Fitting a nanobody to a helical surface of greasy and charged residues

A site that mixes greasy side chains with charged ones poses two problems at once. A binder has to cover the nonpolar surface, and it has to offer new partners to any polar groups it takes away from water. The site here was of that kind, with methionine, leucine and aromatic residues on helices lying alongside aspartate, glutamate and lysine. It belonged to a mycothiol-dependent maleylpyruvate isomerase metal-binding domain-containing protein from Chloroflexota, and the binder was a 112-residue nanobody. All structures and outcomes below were predicted by computer and assessed at the interface, not measured.

The target sequence: MSDQDIRETYLEAGEYFASVVDQVDIDGWDEPALGEWCVRDLTGHTYRSFTTVLSYSDKPAEKVELWRPVDFFLKAFESLADPKMVAERGRAAGLEIIDDPRMMVRGFAMYVKNKLEELSDDHVMGTPVGGMRLIDYLPTRTFELIIHTMDLAKAVGVDSAPPDRGMETTLGILGQIALYRGWAPSLVLAATGRGVLPDSFSVLG

The starting nanobody: EVQLVESGGGLVQAGGSLRLSCVASGIISDDTVLAWYRQPPGNERDWVATITRYLDFYADSVKGRFTVSRDNAKNTLYLQMNSLEPEDTATYYCWDRSRRIWGQGTLVTVSS

In silico complex, binder last:
Amino acid sequence: MSDQDIRETYLEAGEYFASVVDQVDIDGWDEPALGEWCVRDLTGHTYRSFTTVLSYSDKPAEKVELWRPVDFFLKAFESLADPKMVAERGRAAGLEIIDDPRMMVRGFAMYVKNKLEELSDDHVMGTPVGGMRLIDYLPTRTFELIIHTMDLAKAVGVDSAPPDRGMETTLGILGQIALYRGWAPSLVLAATGRGVLPDSFSVLG
Amino acid sequence: EVQLVESGGGLVQAGGSLRLSCVASGIISDDTVLAWYRQPPGNERDWVATITRYLDFYADSVKGRFTVSRDNAKNTLYLQMNSLEPEDTATYYCWDRSRRIWGQGTLVTVSS
Repeated sequence: MSDQDIRETYLEAGEYFASVVDQVDIDGWDEPALGEWCVRDLTGHTYRSFTTVLSYSDKPAEKVELWRPVDFFLKAFESLADPKMVAERGRAAGLEIIDDPRMMVRGFAMYVKNKLEELSDDHVMGTPVGGMRLIDYLPTRTFELIIHTMDLAKAVGVDSAPPDRGMETTLGILGQIALYRGWAPSLVLAATGRGVLPDSFSVLG
Repeated sequence: EVQLVESGGGLVQAGGSLRLSCVASGIISDDTVLAWYRQPPGNERDWVATITRYLDFYADSVKGRFTVSRDNAKNTLYLQMNSLEPEDTATYYCWDRSRRIWGQGTLVTVSS
């Protein structure tokens, strides 16, 4: 996938997210969504795929430490895996968009699109887990946008299909995580009808 | 411990203007997400405006009349209120969303 295709795929995933957010009923924001998160919390968490592009680009790292999109997730497993802390970050993110999640999502989707036009592919993002080039960071946000928008659509009963290029990016990262964690043979056998996966299976742990 | 103190409230005639201030005892920066809320007499607290590093957002009832701004050097959040209406009568609170702290409030009364 070319660098321009990576940028377009991220923006398509963002539009998918915004389109599902547009369909949330005004009384639906406080309904349960994912684990301890309500719809508002999940939306706020997902919306960070826009705002961290802005904030991490504004605080560049001196050097690239993570060279592949998957490296972000592998490093994060070492430091960010506490379920209670993940739940609290979701609640905090939801508070950031308390009063009009649709207005804020659309506003930041447009802002990030314009910001990306100002940034080079080689711009070194200052992420919490290390410096990454912009072009390597964006697929991690595509992954988050796709998966959590699917979670959101399920929670609110919206029938929508994720964009194919976003799904391809997501499956690619899942496959790389599966290789790292030793699940790849089981996943391949299950996906080809030659085996089964455990109940509650997740390559993400 | 950061504290927020609102000021600038008072009595104003309909059509008038007021500027509210909210001074923080700690450092605020562009990364600090700040908001104004208001509580009309006998009613629940309603959102008014939010300022972030990148964008500002307003409740429909105040769009075009109110402007949120900040001066990070003074650790101060502002709310410029123009074309005030009796329905704007409320106690106005500032809120630091990043730290989850509220100010004490300042009363605005708009007379007809």

Residues were numbered sequentially along each chain, with no antibody numbering scheme. In the starting model, the binder's CDR2 loop laid Y54, L55 and F57 against the nonpolar patch around target F108. Binder D31 and R53 formed salt bridges with target K59 and D58, respectively. Framework residues Y37 and W47 hydrogen-bonded to target D99, while R97 and R100 of CDR3 lay along target L95 and E96. Each variant was made from the best design so far, called the baseline.

The L55→Y variant, in CDR2, was predicted to trail the baseline in binding by a wide margin. The leucine had rested against target G107, F108 and Y111, whereas the tyrosine version could not be placed reliably on the target. A glycine leaves a shallow hollow on a helix, and a long, rigid ring may have been too much for it. Leucine stayed.

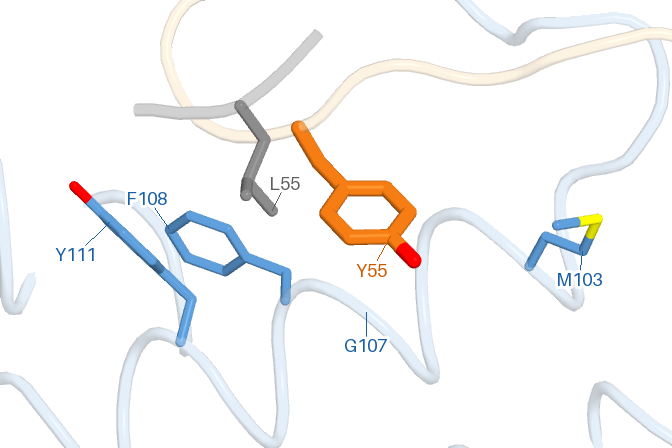
Binder L55→Y, with the old side chain in gray, the new one in orange, and target M103, G107, F108 and Y111 in blue. Dashes in these pictures mark polar contacts in a single prediction; the text goes by what most predictions agree on, which may be fewer bonds.

The Y54→W variant, also in CDR2, showed greatly improved binding in the prediction. The tyrosine had touched target L54, F108 and Y111 and hydrogen-bonded to D58 and the backbone of L54 and S55. Tryptophan gave up those hydrogen bonds in this model, but it kept the packing and extended it to target T51 and S55. Its larger ring probably covered enough extra surface to outweigh the loss, since exposed hydrogen bonds often add little over those that water supplies. This variant became the baseline.

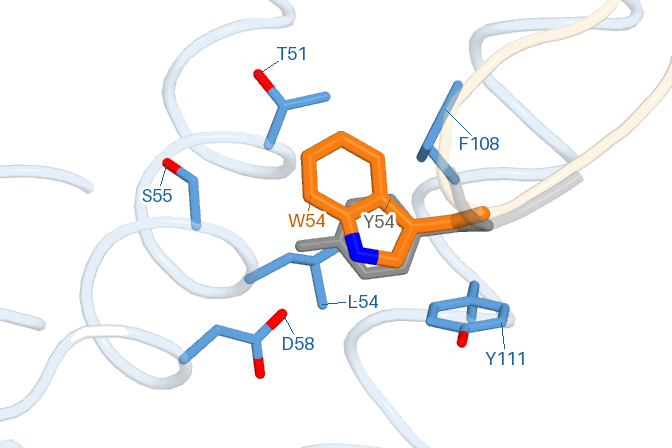
Binder Y54→W among target T51, L54, S55, D58, F108 and Y111.

Pairing F57→S in CDR2 with R100→K in CDR3 had a large computed consequence for complex formation: a loss. Binder F57 had covered target M103, M104 and F108, and R100 had leaned on target L95. The variant gave no trustworthy arrangement of the two proteins. Removing a ring from the greasy patch seemed the likelier cause, but this pair could not separate the changes. Neither was kept.

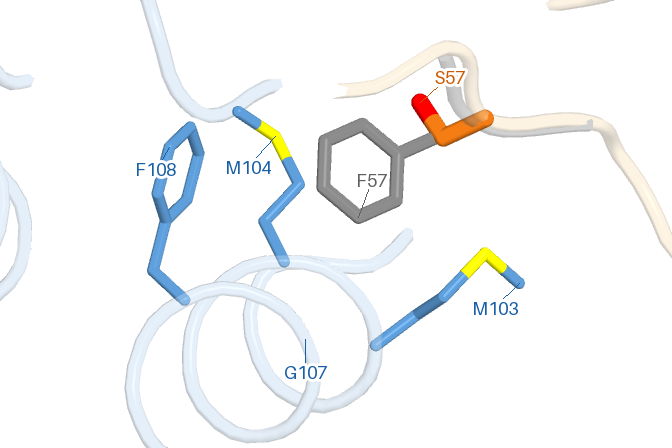
Binder F57→S beside target M103, M104, G107 and F108, with the variant laid onto the earlier design's pose.

After F57→I alone, binding to the target was predicted to be sharply reduced. No dependable contacts replaced those of the ring with target M103, M104 and F108. Isoleucine is hydrophobic too, so greasiness apparently was not enough, and a side chain branched near the backbone may have lacked the reach and flat face of phenylalanine. The baseline stood.

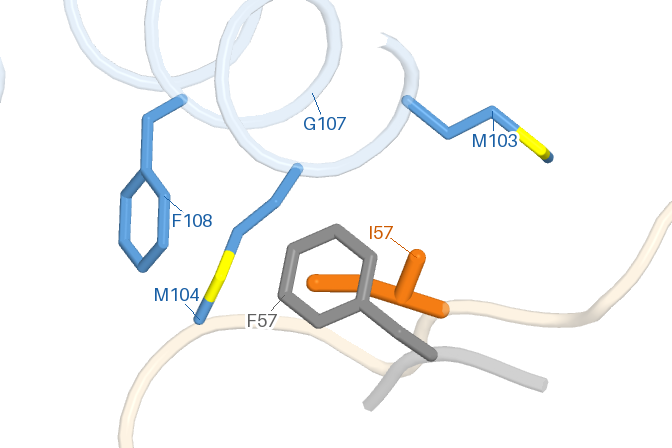
Binder F57→I facing target M103, M104, G107 and F108.

Modelled binding by the F57→Y variant fell far behind that of the baseline. The change added only a hydroxyl to the ring that lay on the target's methionines and F108, yet the position of the binder became uncertain. The tip of the ring may have had no spare room, or the hydroxyl may have been buried without a partner. Phenylalanine was retained.

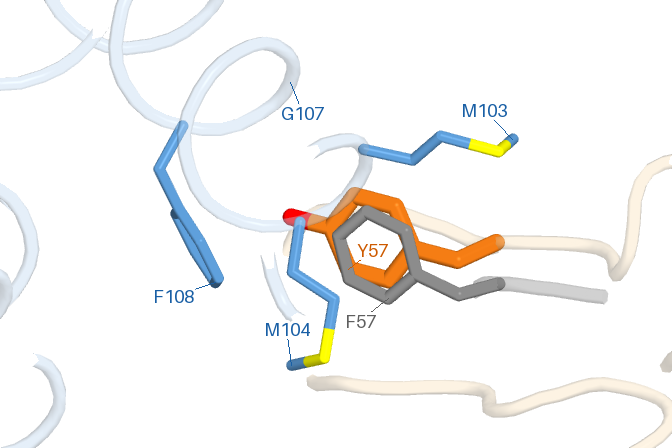
Binder F57→Y next to target M103, M104, G107 and F108.

The variant combining R53→L and F57→Y, both in CDR2, showed much weaker predicted binding and was dropped. In the baseline, binder R53 had lain against target D58 and formed a salt bridge with it, while also sitting near the like charge of target K59. Leucine would remove both attraction and repulsion, but no reliable complex emerged to show the balance. Because F57→Y had been very damaging alone, the result said little about position 53.

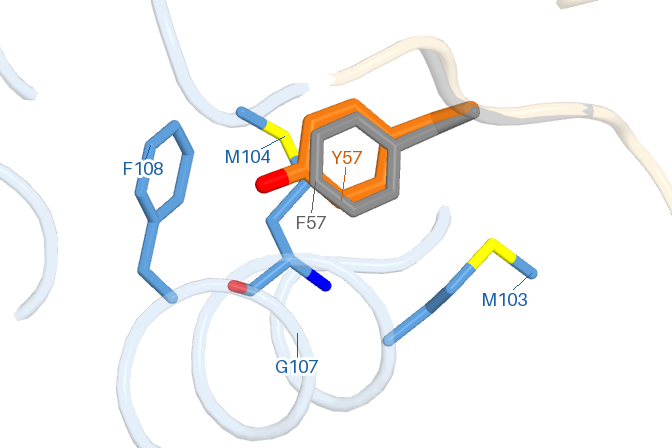
Binder F57→Y from the paired variant, superimposed on the earlier design's pose, with target M103, M104, G107 and F108.

For L55→I together with F57→W, the expected effect on complex formation was a heavy loss. The original CDR2 residues had between them covered target M103, M104, G107, F108 and Y111, and their replacements found no convincing fit. Moving the branch point at 55 or enlarging the ring at 57 could each have spoiled a close match to the helix. Both changes were discarded.

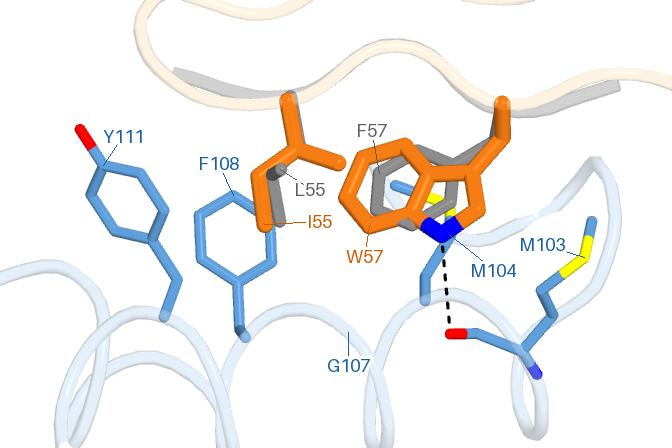
Binder L55→I and F57→W along target M103, M104, G107, F108 and Y111.

After R97→K and R100→Y in CDR3, binding was predicted to be much improved. Binder R97 had spread over target L95 through I98, hydrogen-bonding to the backbone of G94, L95 and E96. Lysine kept the backbone bonds to L95 and E96, still touched E96, and added a salt bridge with target D99. Binder Y100 rested on target L95, as the arginine had. Elsewhere, binder Y37 gained packing against target D99, binder W47 met target D100, and binder W54 acquired a hydrogen bond to target D58. The new charge pair was a plausible contributor, although neither change was tested alone. Both entered the baseline.

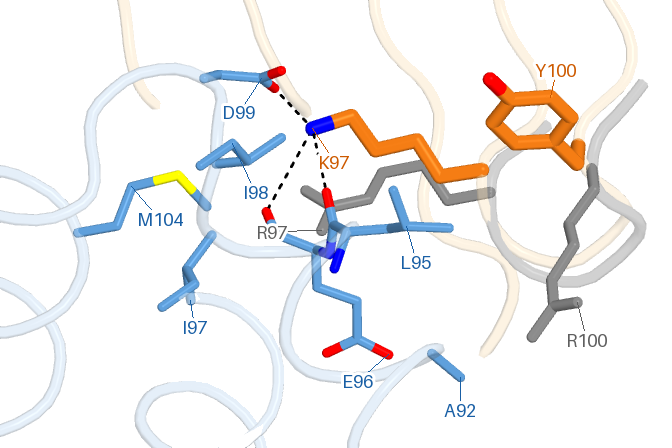
Binder R97→K and R100→Y near target L95, E96, I97, I98 and D99.

Computed binding by the F57→M variant, in CDR2, lagged far behind that of the new baseline. Where phenylalanine had sat on target M103, M104 and F108, methionine yielded no well-defined complex. It is nonpolar and flexible enough to avoid many clashes, so the result strengthened the inference that the flat ring itself mattered. The change was not kept.

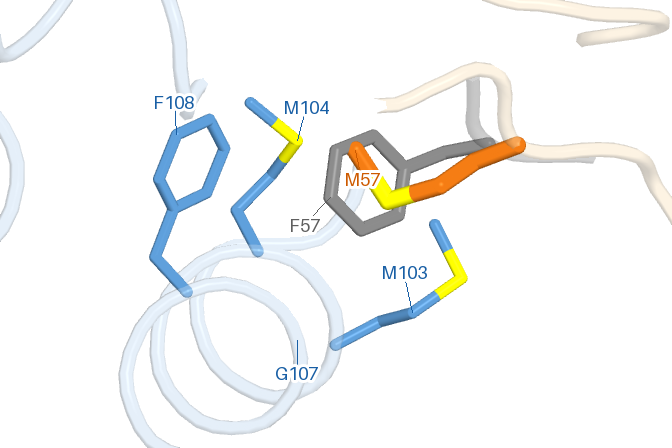
Binder F57→M opposite target M103, M104, G107 and F108.

The W54→L variant, in the same loop, showed severely reduced binding in the model. Tryptophan had spanned target T51, L54, S55, F108 and Y111 and hydrogen-bonded to D58, while the leucine version had no secure placement. Leucine was probably too small to bridge that surface, and its side chain cannot donate a hydrogen bond. Tryptophan stayed.

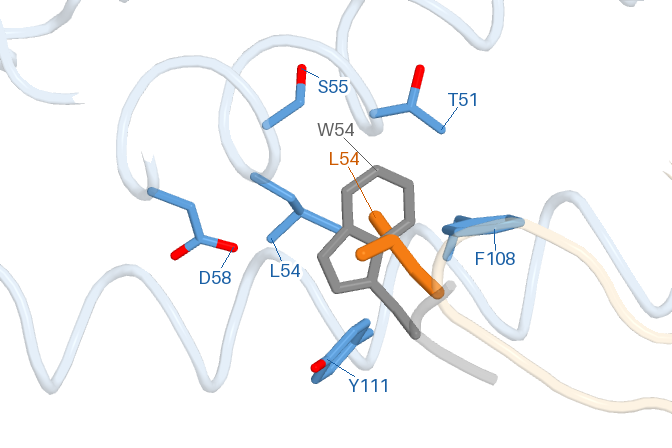
Binder W54→L surrounded by target T51, L54, S55, D58, F108 and Y111.

The predicted consequence of L55→F in CDR2 with Y100→K in CDR3 was a large loss of binding. Binder L55 had fitted against target G107, F108 and Y111, and Y100 against target L95, but the variant's contacts were too uncertain to read. Trouble with a ring at 55 would agree with the earlier tyrosine result, although the lysine could also have contributed. The baseline was unchanged.

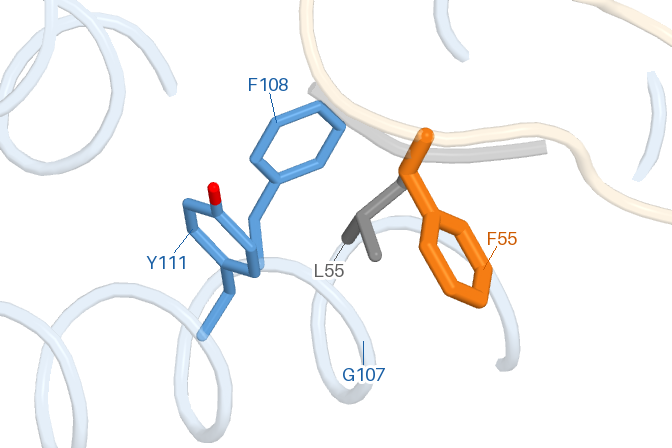
Binder L55→F beside target G107, F108 and Y111, with the variant placed on the earlier design's pose.

After W54→Y and K97→R, which restored the starting residues at those positions, modelled binding was greatly reduced. Tyrosine still hydrogen-bonded to target D58 and touched L54, F108 and Y111, but it no longer reached T51 or S55. Arginine held on to target E96 and the backbone of L95 without the salt bridge to D99. Binder V33 also lost contact with target E96, as did binder T52 with target F108. The result agreed with the earlier advantage of tryptophan but left the share due to position 97 unresolved. Neither reversal was adopted.

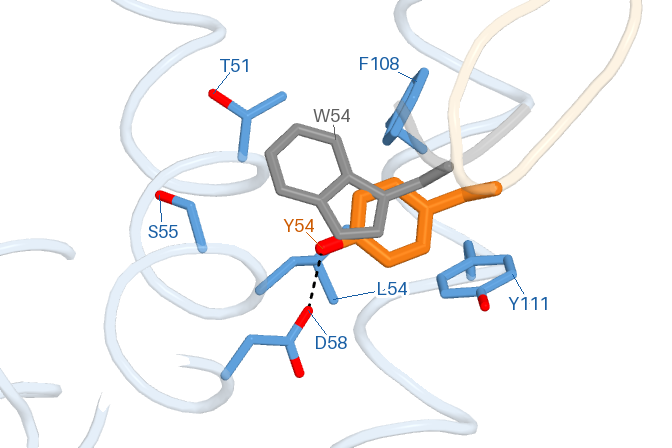
Binder W54→Y with target T51, L54, S55, D58, F108 and Y111.

Binding by the K97→S variant, in CDR3, was expected to fall short of the baseline's. Serine still touched target E96, but it lost the backbone hydrogen bonds to L95 and E96 and the salt bridge with D99. Binder W47 and T50 also lost their hydrogen bonds to target D99. This single change suggested that a long, positive side chain helped both directly and by steadying the polar contacts around that aspartate. Lysine remained.

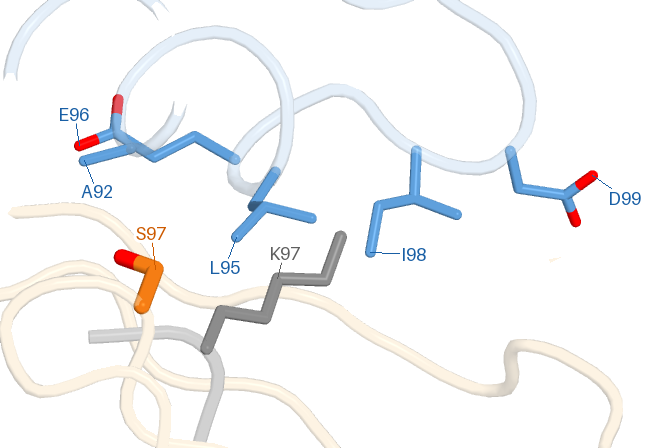
Binder K97→S near target A92, L95, E96, I98 and D99.

The variant carrying T32→H and V33→Y in CDR1 showed improved predicted binding. Position 32 made no consistent contact with the target before or after. At 33, tyrosine preserved the valine's packing against target E96 and added a hydrogen bond to target Y47. Around target D99, binder K97 gained packing while binder W47 lost a hydrogen bond. The contacts pointed to the tyrosine's longer reach, but an effect of histidine on loop shape could not be excluded. Both changes were carried forward.

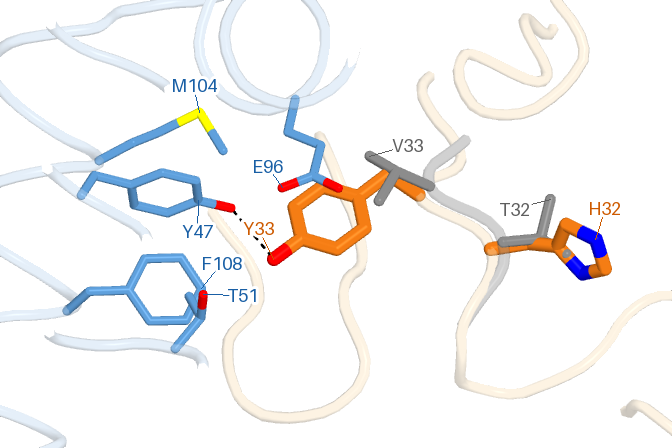
Binder T32→H and V33→Y with target Y47, T51, E96, M104 and F108.

With W54→K and F57→Y together in CDR2, the computed effect on complex formation was a steep loss. Binder W54 had covered target T51, L54, S55, F108 and Y111, and F57 had lain on target M103, M104, G107 and F108. Lysine might in principle have paired with target D58, the tryptophan's hydrogen-bond partner, but no credible bound structure appeared. The tyrosine alone could have explained the loss, so the cost of lysine remained unknown. Neither change was kept.

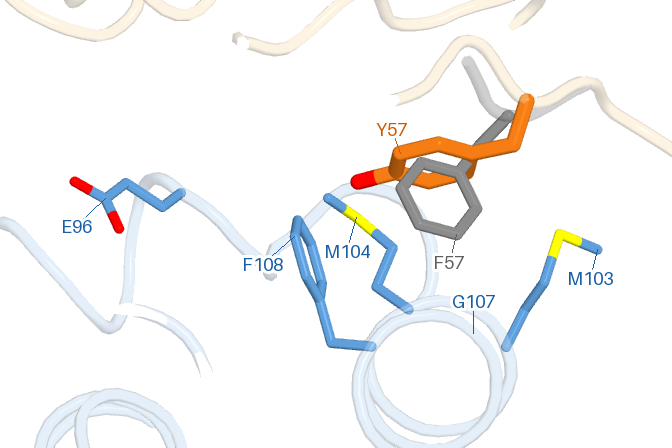
Binder F57→Y overlaid on the earlier design's pose, with target E96, M103, M104, G107 and F108.

The best design overall carried T32→H, V33→Y, Y54→W, R97→K and R100→Y. It was predicted to bind far better than the starting nanobody, and its interface was modelled with confidence.

Its sequence: EVQLVESGGGLVQAGGSLRLSCVASGIISDDHYLAWYRQPPGNERDWVATITRWLDFYADSVKGRFTVSRDNAKNTLYLQMNSLEPEDTATYYCWDKSRYIWGQGTLVTVSS

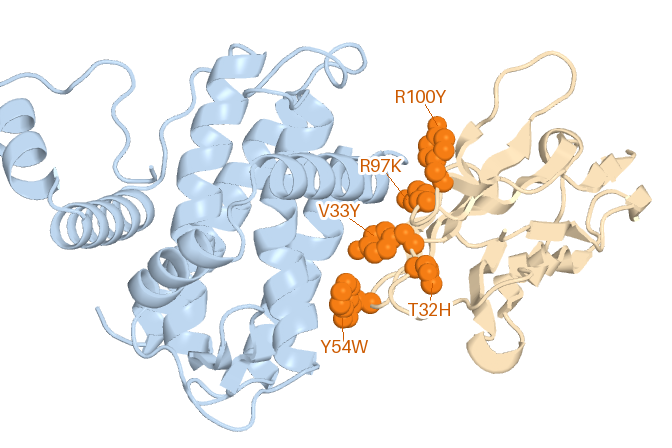
The whole final complex, with the target in pale blue, the binder in pale orange, and the side chains that differ from the start as orange spheres.

Above all, the predictions favored a closely fitted hydrophobic CDR2 around target F108. Binder position 54 did best with tryptophan, broad enough to span target T51 to Y111 and able to hydrogen-bond to D58. Position 55 favored leucine over target G107, and position 57 favored plain phenylalanine against target M103 and M104. The choices to avoid were smaller side chains at 54, aromatic rings at 55, and every replacement tried at 57, even tyrosine.

Around that core, the predictions favored partners for the target's acidic residues. Binder K97, Y37, T50 and W47 gathered around target D99, and shortening the lysine to serine was unfavorable. Binder R53 paired with target D58, binder Y33 reached target Y47, and binder Y100 covered target L95, although the separate worth of these residues was never isolated.